# Editing a minibinder against a response regulator receiver protein

Target, a response regulator receiver protein from Ignavibacteria: MTTFFDNKVRILVIDDSDIIRNVIKNFLSEYNIEVVMSSDGLEGIQKAIEYKPKLIFLDIMMPNLDGLRMLKVIKVLDDLKDIPVIVISGHTDKKNVLEAVKSGAINVISKPLSKSILIKSIKEALGNDFFANLRNQKLLSNEEKKK

Starting binder, 76 residues long: SYMPQIIKYLRNAIAAAKKIRRYERKIAEGEDTPEVRRKLRKYKRRFNEARGTVKVLVQLMNAEMEREERRRGGGQ

Predicted structure:
């Protein structure tokens, strides 16, 4: 039976590292959030259109892919421009941060990622109450039983 | 510059992706016919062609900027 409530909350991660994509998925695993993964900027755009994510994490330091230019392009496309983009970088010097923000990123976070930084950045982008109704009920039930 | 062409082909990819979603929805709702499957393949092909064109354009843009940086640095 088709449901008209396919309103799953989705976050898109565009990064060519399996490690980074899996780390973000694991940090968010306690929430009812579908993490959509892409290793390629254009594949990421297709997935953004298909899944309409609430947020995009974008690595700008991918080889042979200029992530800053892809960010600028995302922000001029009417279908995508309103999705907040958080840049992930291993190089957070002042120049790279300024370029990402000028290109339309709402925040830049550094590698290596921590869960607390990730959660904080999502709250800053989507609101402090974003997680309030997204806890995985199966995990909450298990935690209540543990005492 | 390459940016207007990149945007053009991204818009083509977006249009193709909207068609892909429509035909995938038809199949999920029970309209799984050879004609619907053929149209789905058509728009998947169009998406992939636009994606390939964007990738080449991004590579060309990056190469042009690298040559410009070398010209500035080549006076060193």
């Amino acid at each position: 039976m088709t449901t008209f409530f396919d309103n799953k909350v989705r976050i898109l991660v565009i990064d060519d590292s399996d490690i980074i994509r899996n780390v973000i998925k694991n940090f968010l695993s306690e929430y009812n959030i579908e993490v959509v993964m892409s290793s390629d900027g254009l594949e990421g755009i297709q997935k953004a259109i298909e899944y309409k994510p609430k947020l995009i994490f974008l690595d700008i330091m991918m080889p042979n892919l200029d992530g800053l230019r892809m960010l600028k392009v995302i922000k001029v496309l009417d279908d995508l421009k309103d999705i907040p983009v958080i840049v992930i970088s291993g190089h957070t010097d002042k120049k790279n941060v300024l370029e990402a923000v000028k290109s339309g990123a709402i925040n830049v976070i550094s590698k290596p990622l921590s869960k607390s930084i990730l959660i904080k950045s999502i709250k800053e982008a989507l609101g402090n109450d974003f997680f309030a109704n997204l806890r995985n009920q199966k995990l909450l039930s298990n935690e209540e039983k543990k005492k | 510059s390459y940016m207007p062409q990149i945007i053009k082909y991204l818009r083509n990819a977006i249009a193709a992706a909207k068609k892909i979603r429509r035909y995938e929805r038809k199949i999920a709702e029970g309209e799984d016919t050879p004609e619907v499957r053929r149209k789905l393949r058509k728009y998947k092909r169009r998406f992939n062609e636009a994606r390939g064109t964007v990738k080449v354009l991004v590579q060309l843009m990056n190469a042009e900027m690298e040559r410009e940086e070398r010209r500035r640095g080549g006076g060193q």

The target's site combines a hydrophobic patch (Leu42, Ile45, Ile49, Val73, Val76, Leu77) with polar and charged residues, including Gln46, Arg69 and Asp79. The binder meets it with two helices. All structures and binding effects here come from a computational model, not from experiments. Each mutant is built on and compared with the baseline, the best design so far, and every edit is to the binder.

## Phe47Gln

Phe47, in helix 2, rests against the target's Gln46: what happens with glutamine instead? The mutant is predicted to bind worse. It has no reliable pose, but losing the ring's broad packing surface is a plausible cause.

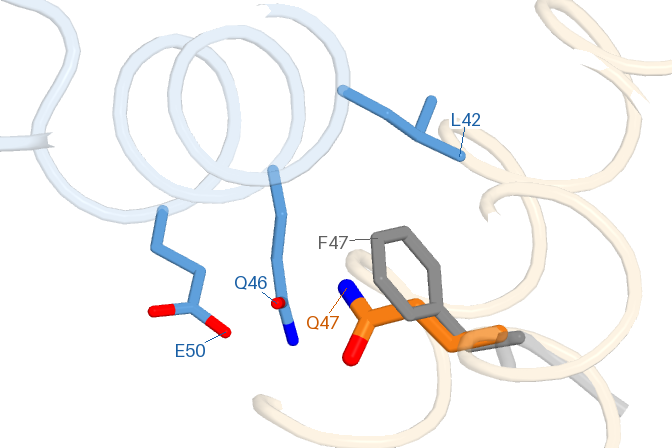
Phe47Gln near target Leu42, Gln46 and Glu50, with the old side chain gray, the new one orange and target residues blue. Only one of the repeated predictions is pictured each time, with dashes for its possible hydrogen bonds; some don't hold up in repeat predictions, and the text doesn't count them.

## Ile6Leu + Leu10Lys + Lys18Arg + Phe47Val

In helix 1, Ile6 has no lasting contact, Leu10 meets target Ile45, Val73 and Leu77, and Lys18 pairs with target Asp79. What if all three change, along with Phe47 beside target Gln46? The combination ranks worse and cannot be placed with confidence. Lys10 may push a charge into the hydrophobic patch, though no edit is isolated.

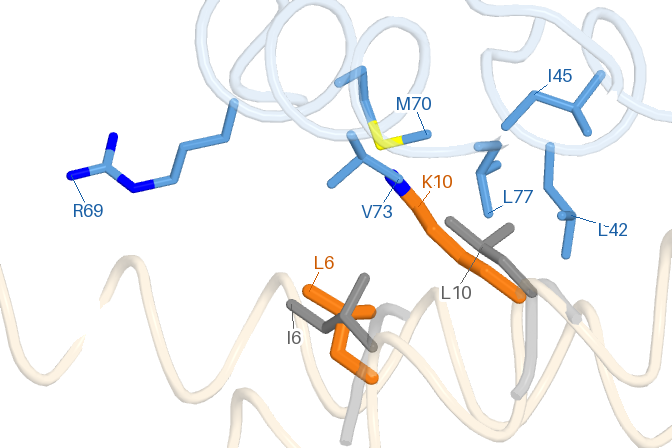
Leu10Lys and Ile6Leu near target Ile45, Val73 and Leu77.

## Ile14Trp

How does tryptophan fare in helix 1 where Ile14 touches target Ile49 and Leu77? It is predicted to destabilize the complex. The pose is uncertain; the rigid ring may be too bulky for this spot.

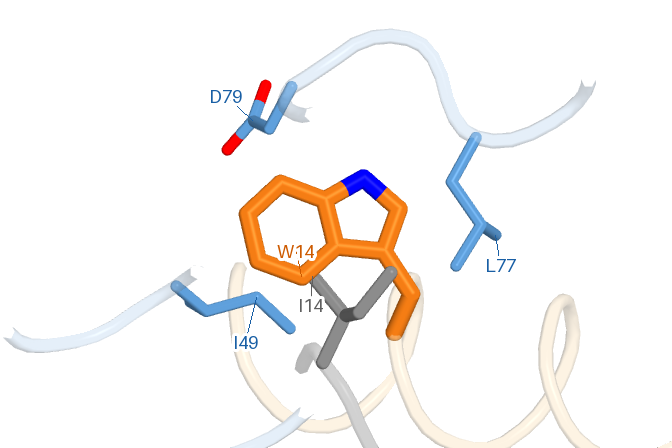
Ile14Trp with target Ile49, Leu77 and Asp79.

## Glu29Arg

Glu29, in helix 1, grazes target Thr2, so what does reversing its charge do? The ranking hardly moves, and the baseline stays. Arg29 finds no steady partner, suggesting that charge matters little here. Binder Met61 also loses touch with target Arg69.

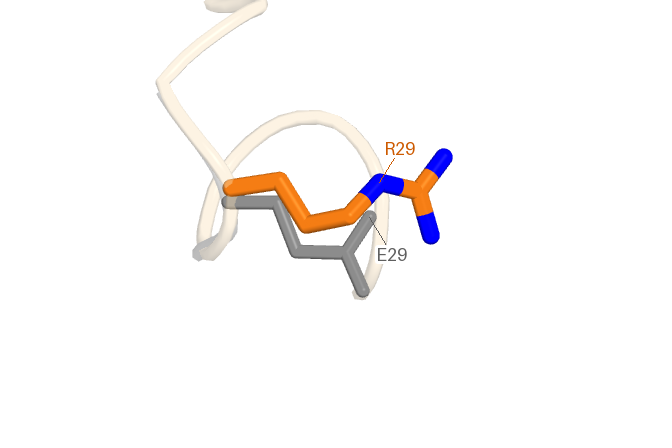
Glu29Arg, with no target residue near enough to draw.

## Arg11Phe + Lys18Met + Glu29Met + Asn62Val

Arg11 brushes target Val76 and Leu77, Glu29 target Thr2, and helix 2's Asn62 target Asn64, while Lys18 pairs with target Asp79. What if all become hydrophobic? The mutant underperforms in silico, with no clear pose. Losing the salt bridge could contribute, but the edits cannot be separated.

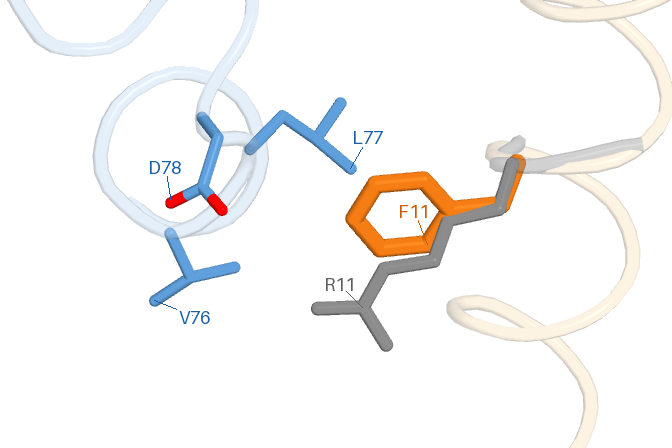
Arg11Phe beside target Val76, Leu77 and Asp78.

## Met61Glu

Met61, in helix 2, lies against target Arg69: how does glutamate compare? The edit is predicted to strengthen binding and joins the baseline. Glu61 forms a salt bridge with that arginine, the pose shifts, and binder Arg25, Ala28 and Glu29 reach target Phe5. The gain may come from the charge pairing, the added packing or both.

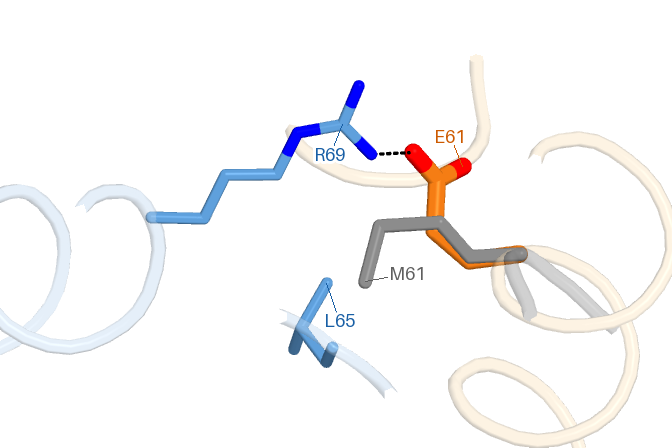
Met61Glu with target Leu65 and Arg69.

## Ala28Ser

What does a hydroxyl do at helix 1's Ala28, which now touches target Phe5? Predicted binding is about the same, and the edit is not kept. Ser28 only skims that ring, and binder Arg25 and Glu29 lose contacts. Binder Ala17 and Ile20 meet target Phe4, perhaps compensating.

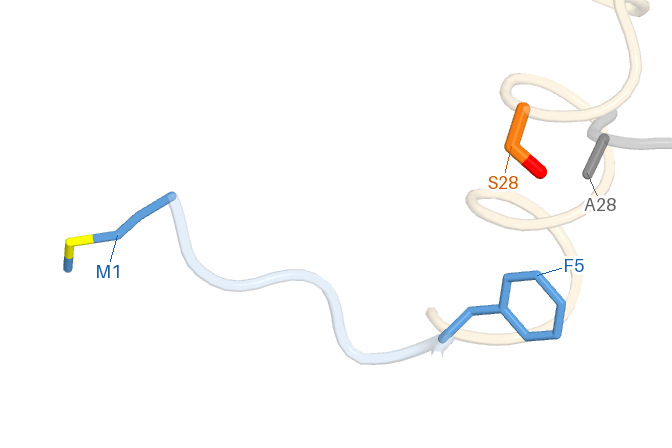
Ala28Ser near target Met1 and Phe5.

## Lys18Asn

Lys18 forms a salt bridge with target Asp79, so how does neutral asparagine fare? It ranks level with the baseline, which stays. Asn18 hydrogen-bonds to the same aspartate, apparently an adequate substitute.

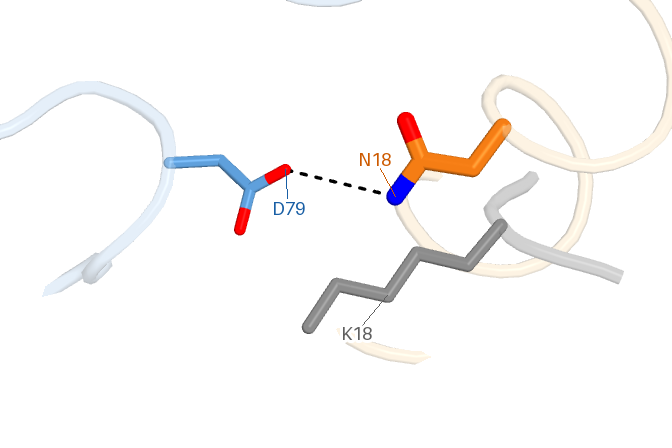
Lys18Asn beside target Asp79.

## Arg21Glu

Helix 1's Arg21 hydrogen-bonds to the backbone of target Ile49 and lies against the similarly charged target Lys52. What follows from making it negative? The mutant is predicted to bind worse and lacks a dependable pose. Glutamate cannot donate that hydrogen bond, which may matter more than relieving repulsion.

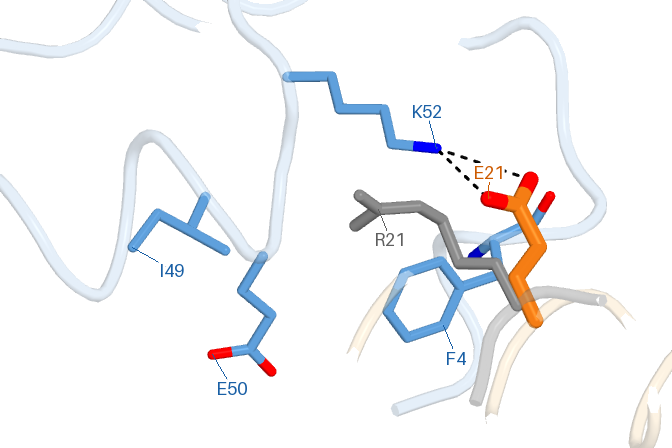
Arg21Glu among target Phe4, Ile49, Glu50 and Lys52.

## Glu61Phe

What if phenylalanine replaces Glu61, the salt-bridge partner of target Arg69? The two designs perform alike in silico, so glutamate remains. Phe61 lies against target Leu65 and Arg69, while binder Met65 loses that arginine. Packing seems able to stand in for charge pairing.

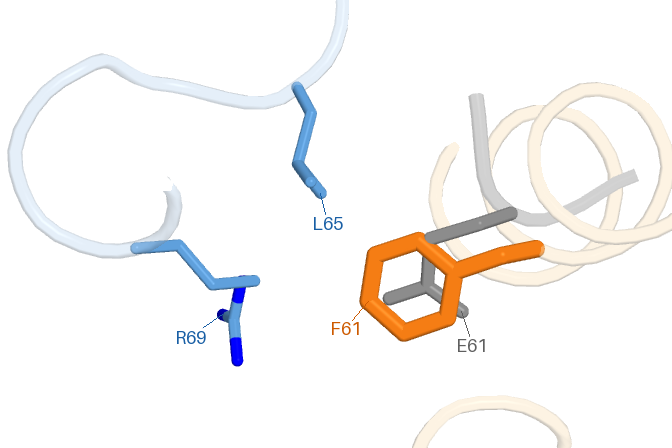
Glu61Phe with target Leu65 and Arg69.

## Leu10Val

Leu10 now sits against target Ile45 and Leu77: how does the shorter valine compare? Predicted binding is essentially unchanged, and leucine stays. In a shifted pose, Val10 meets target Leu42, Ile45 and Val73. New packing along helix 1 may offset losses that include binder Arg21's backbone hydrogen bond.

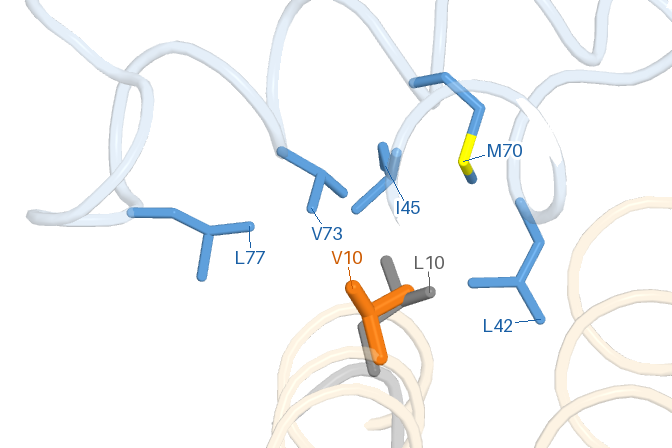
Leu10Val among target Leu42, Ile45, Val73 and Leu77.

## Arg51Lys

How does lysine do in helix 2 where Arg51 now leans on target Gln46? It ranks about the same and is not carried forward. Lys51 keeps both contact and charge, which probably explains the tie.

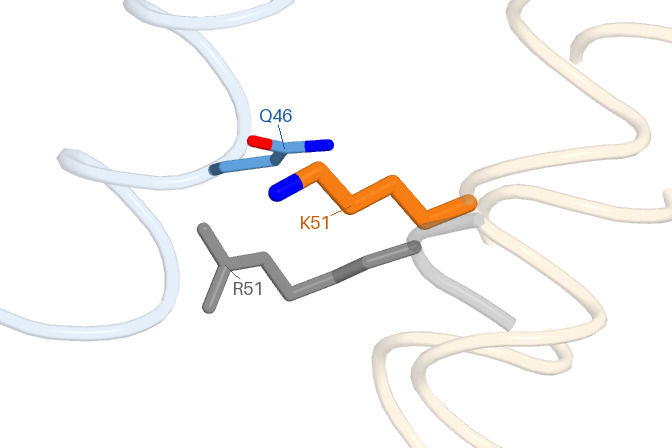
Arg51Lys beside target Gln46.

## Lys18Asn + Ala28Ser + Glu61Tyr + Asn62Ser

Lys18 and Glu61 pair with target Asp79 and Arg69, and Ala28 touches target Phe5. Asn62 meets target Asn64 and hydrogen-bonds to the backbone of target Leu65. What do these edits do together? They are predicted to stabilize the complex, and all enter the baseline.

Tyr61 both lies against target Arg69 and hydrogen-bonds to it. Asn18 and Ser28 keep their positions' partners, while Ser62 has none. Binder Ala17 and Ile20 gain target Phe4, and binder Glu24 gains target Thr3. Tyrosine's dual role is a tempting explanation, since Lys18Asn and Ala28Ser were each neutral alone, but Asn62Ser or the combination could be responsible.

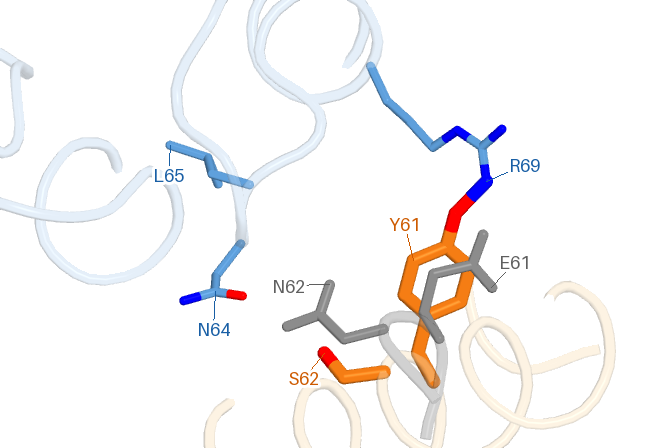
Glu61Tyr and Asn62Ser near target Asn64, Leu65 and Arg69.

## Ile20Ala + Arg21Met + Phe47Leu + Val54Pro

Ile20, Arg21 and Phe47 all touch target Phe4, Arg21 also hydrogen-bonds to the target backbone at Ile49 and Glu50, and Val54 meets target Leu42. What comes of replacing them? The mutant ranks far worse, with no trustworthy pose. Proline may distort helix 2, while the other edits probably cost packing and hydrogen bonds; their shares are unknown.

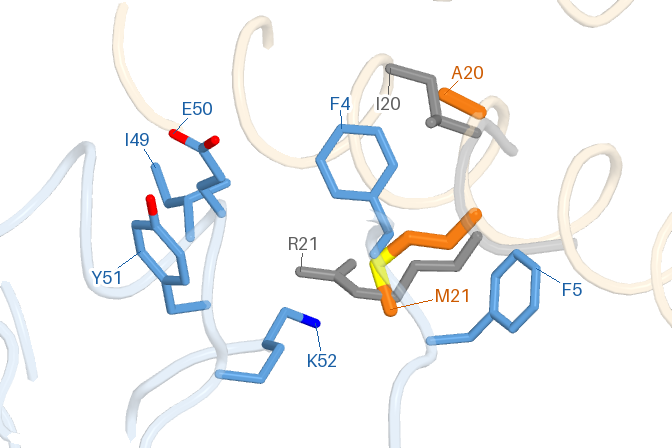
Arg21Met and Ile20Ala near target Phe4, Ile49, Glu50 and Lys52.

## Met3Arg + Leu10Val + Arg11Gly + Arg21Asn

Met3 grazes target Val73, Leu10 sits in the hydrophobic patch, and Arg11 and Arg21 hydrogen-bond to the target backbone, at Val76 and at Ile49 and Glu50. How does this rewrite of helix 1 fare? It is predicted to weaken binding greatly, and no pose is convincing. Leu10Val alone was neutral on an earlier baseline, so suspicion falls on the others: glycine may loosen the helix, and asparagine lacks arginine's reach.

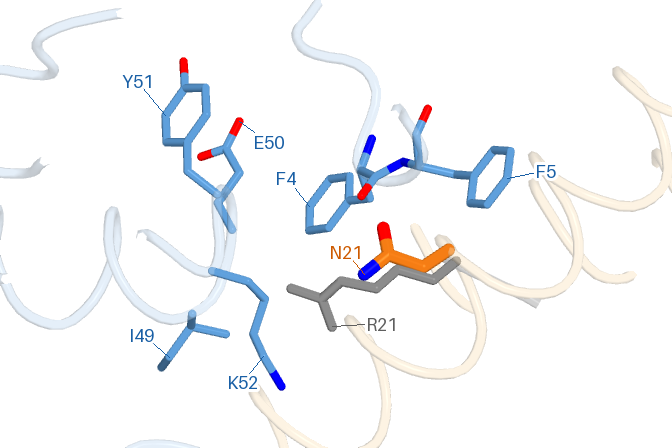
Arg21Asn near target Phe4, Ile49, Glu50 and Lys52.

## Arg51Met

Arg51 still leans on target Gln46: what happens with uncharged methionine? The mutant outperforms the baseline in silico by a wide margin and replaces it. Met51 keeps the contact, and neighboring binder Phe47 gains target Gln46, Ile49 and Glu50. Since lysine made little difference, trading positive charge for a flexible nonpolar chain may be what lets the ring settle in.

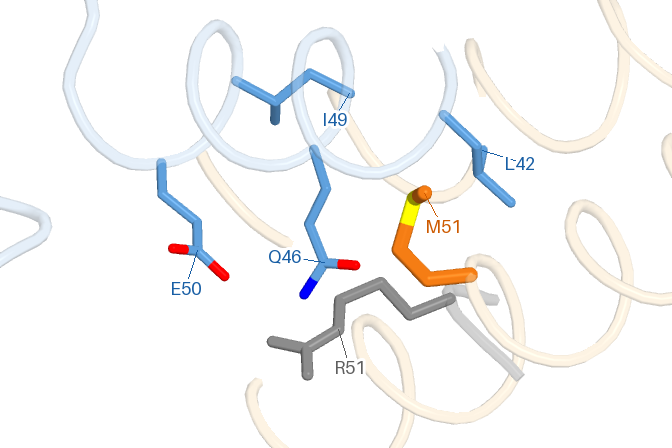
Arg51Met with target Leu42, Gln46, Ile49 and Glu50.

## Lys18Asn + Ala28Ser + Arg51Met + Met61Tyr + Asn62Ser

The best design overall carries these edits, ranks far better than the start and has a confidently predicted interface.

Its sequence: SYMPQIIKYLRNAIAAANKIRRYERKISEGEDTPEVRRKLRKYKRRFNEAMGTVKVLVQLYSAEMEREERRRGGGQ

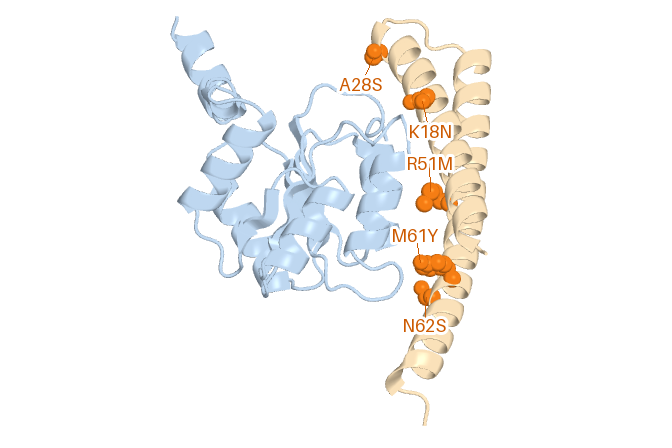
The final complex, with the target pale blue, the binder pale orange and side chains that differ from the start as orange spheres.

## What this target wants

The predictions favor aliphatic side chains at binder positions 7, 10 and 14 over the hydrophobic patch, and Phe47 beside an uncharged Met51 near target Gln46. Binder Ala17, Ile20, Glu24, Arg25 and Ser28 cover the target's Phe4 and Phe5 loop.

Among polar contacts, they favor keeping Arg21 as a long hydrogen-bond donor to the target backbone, and accept lysine or asparagine at 18 opposite target Asp79. Facing target Arg69, glutamate and phenylalanine serve about equally at 61, and the best design uses tyrosine.

They disfavor tryptophan at 14, glutamate at 21 and glutamine at 47. A charge at 10, or glycine or proline within the helices, also looks risky, although that evidence comes only from combined edits.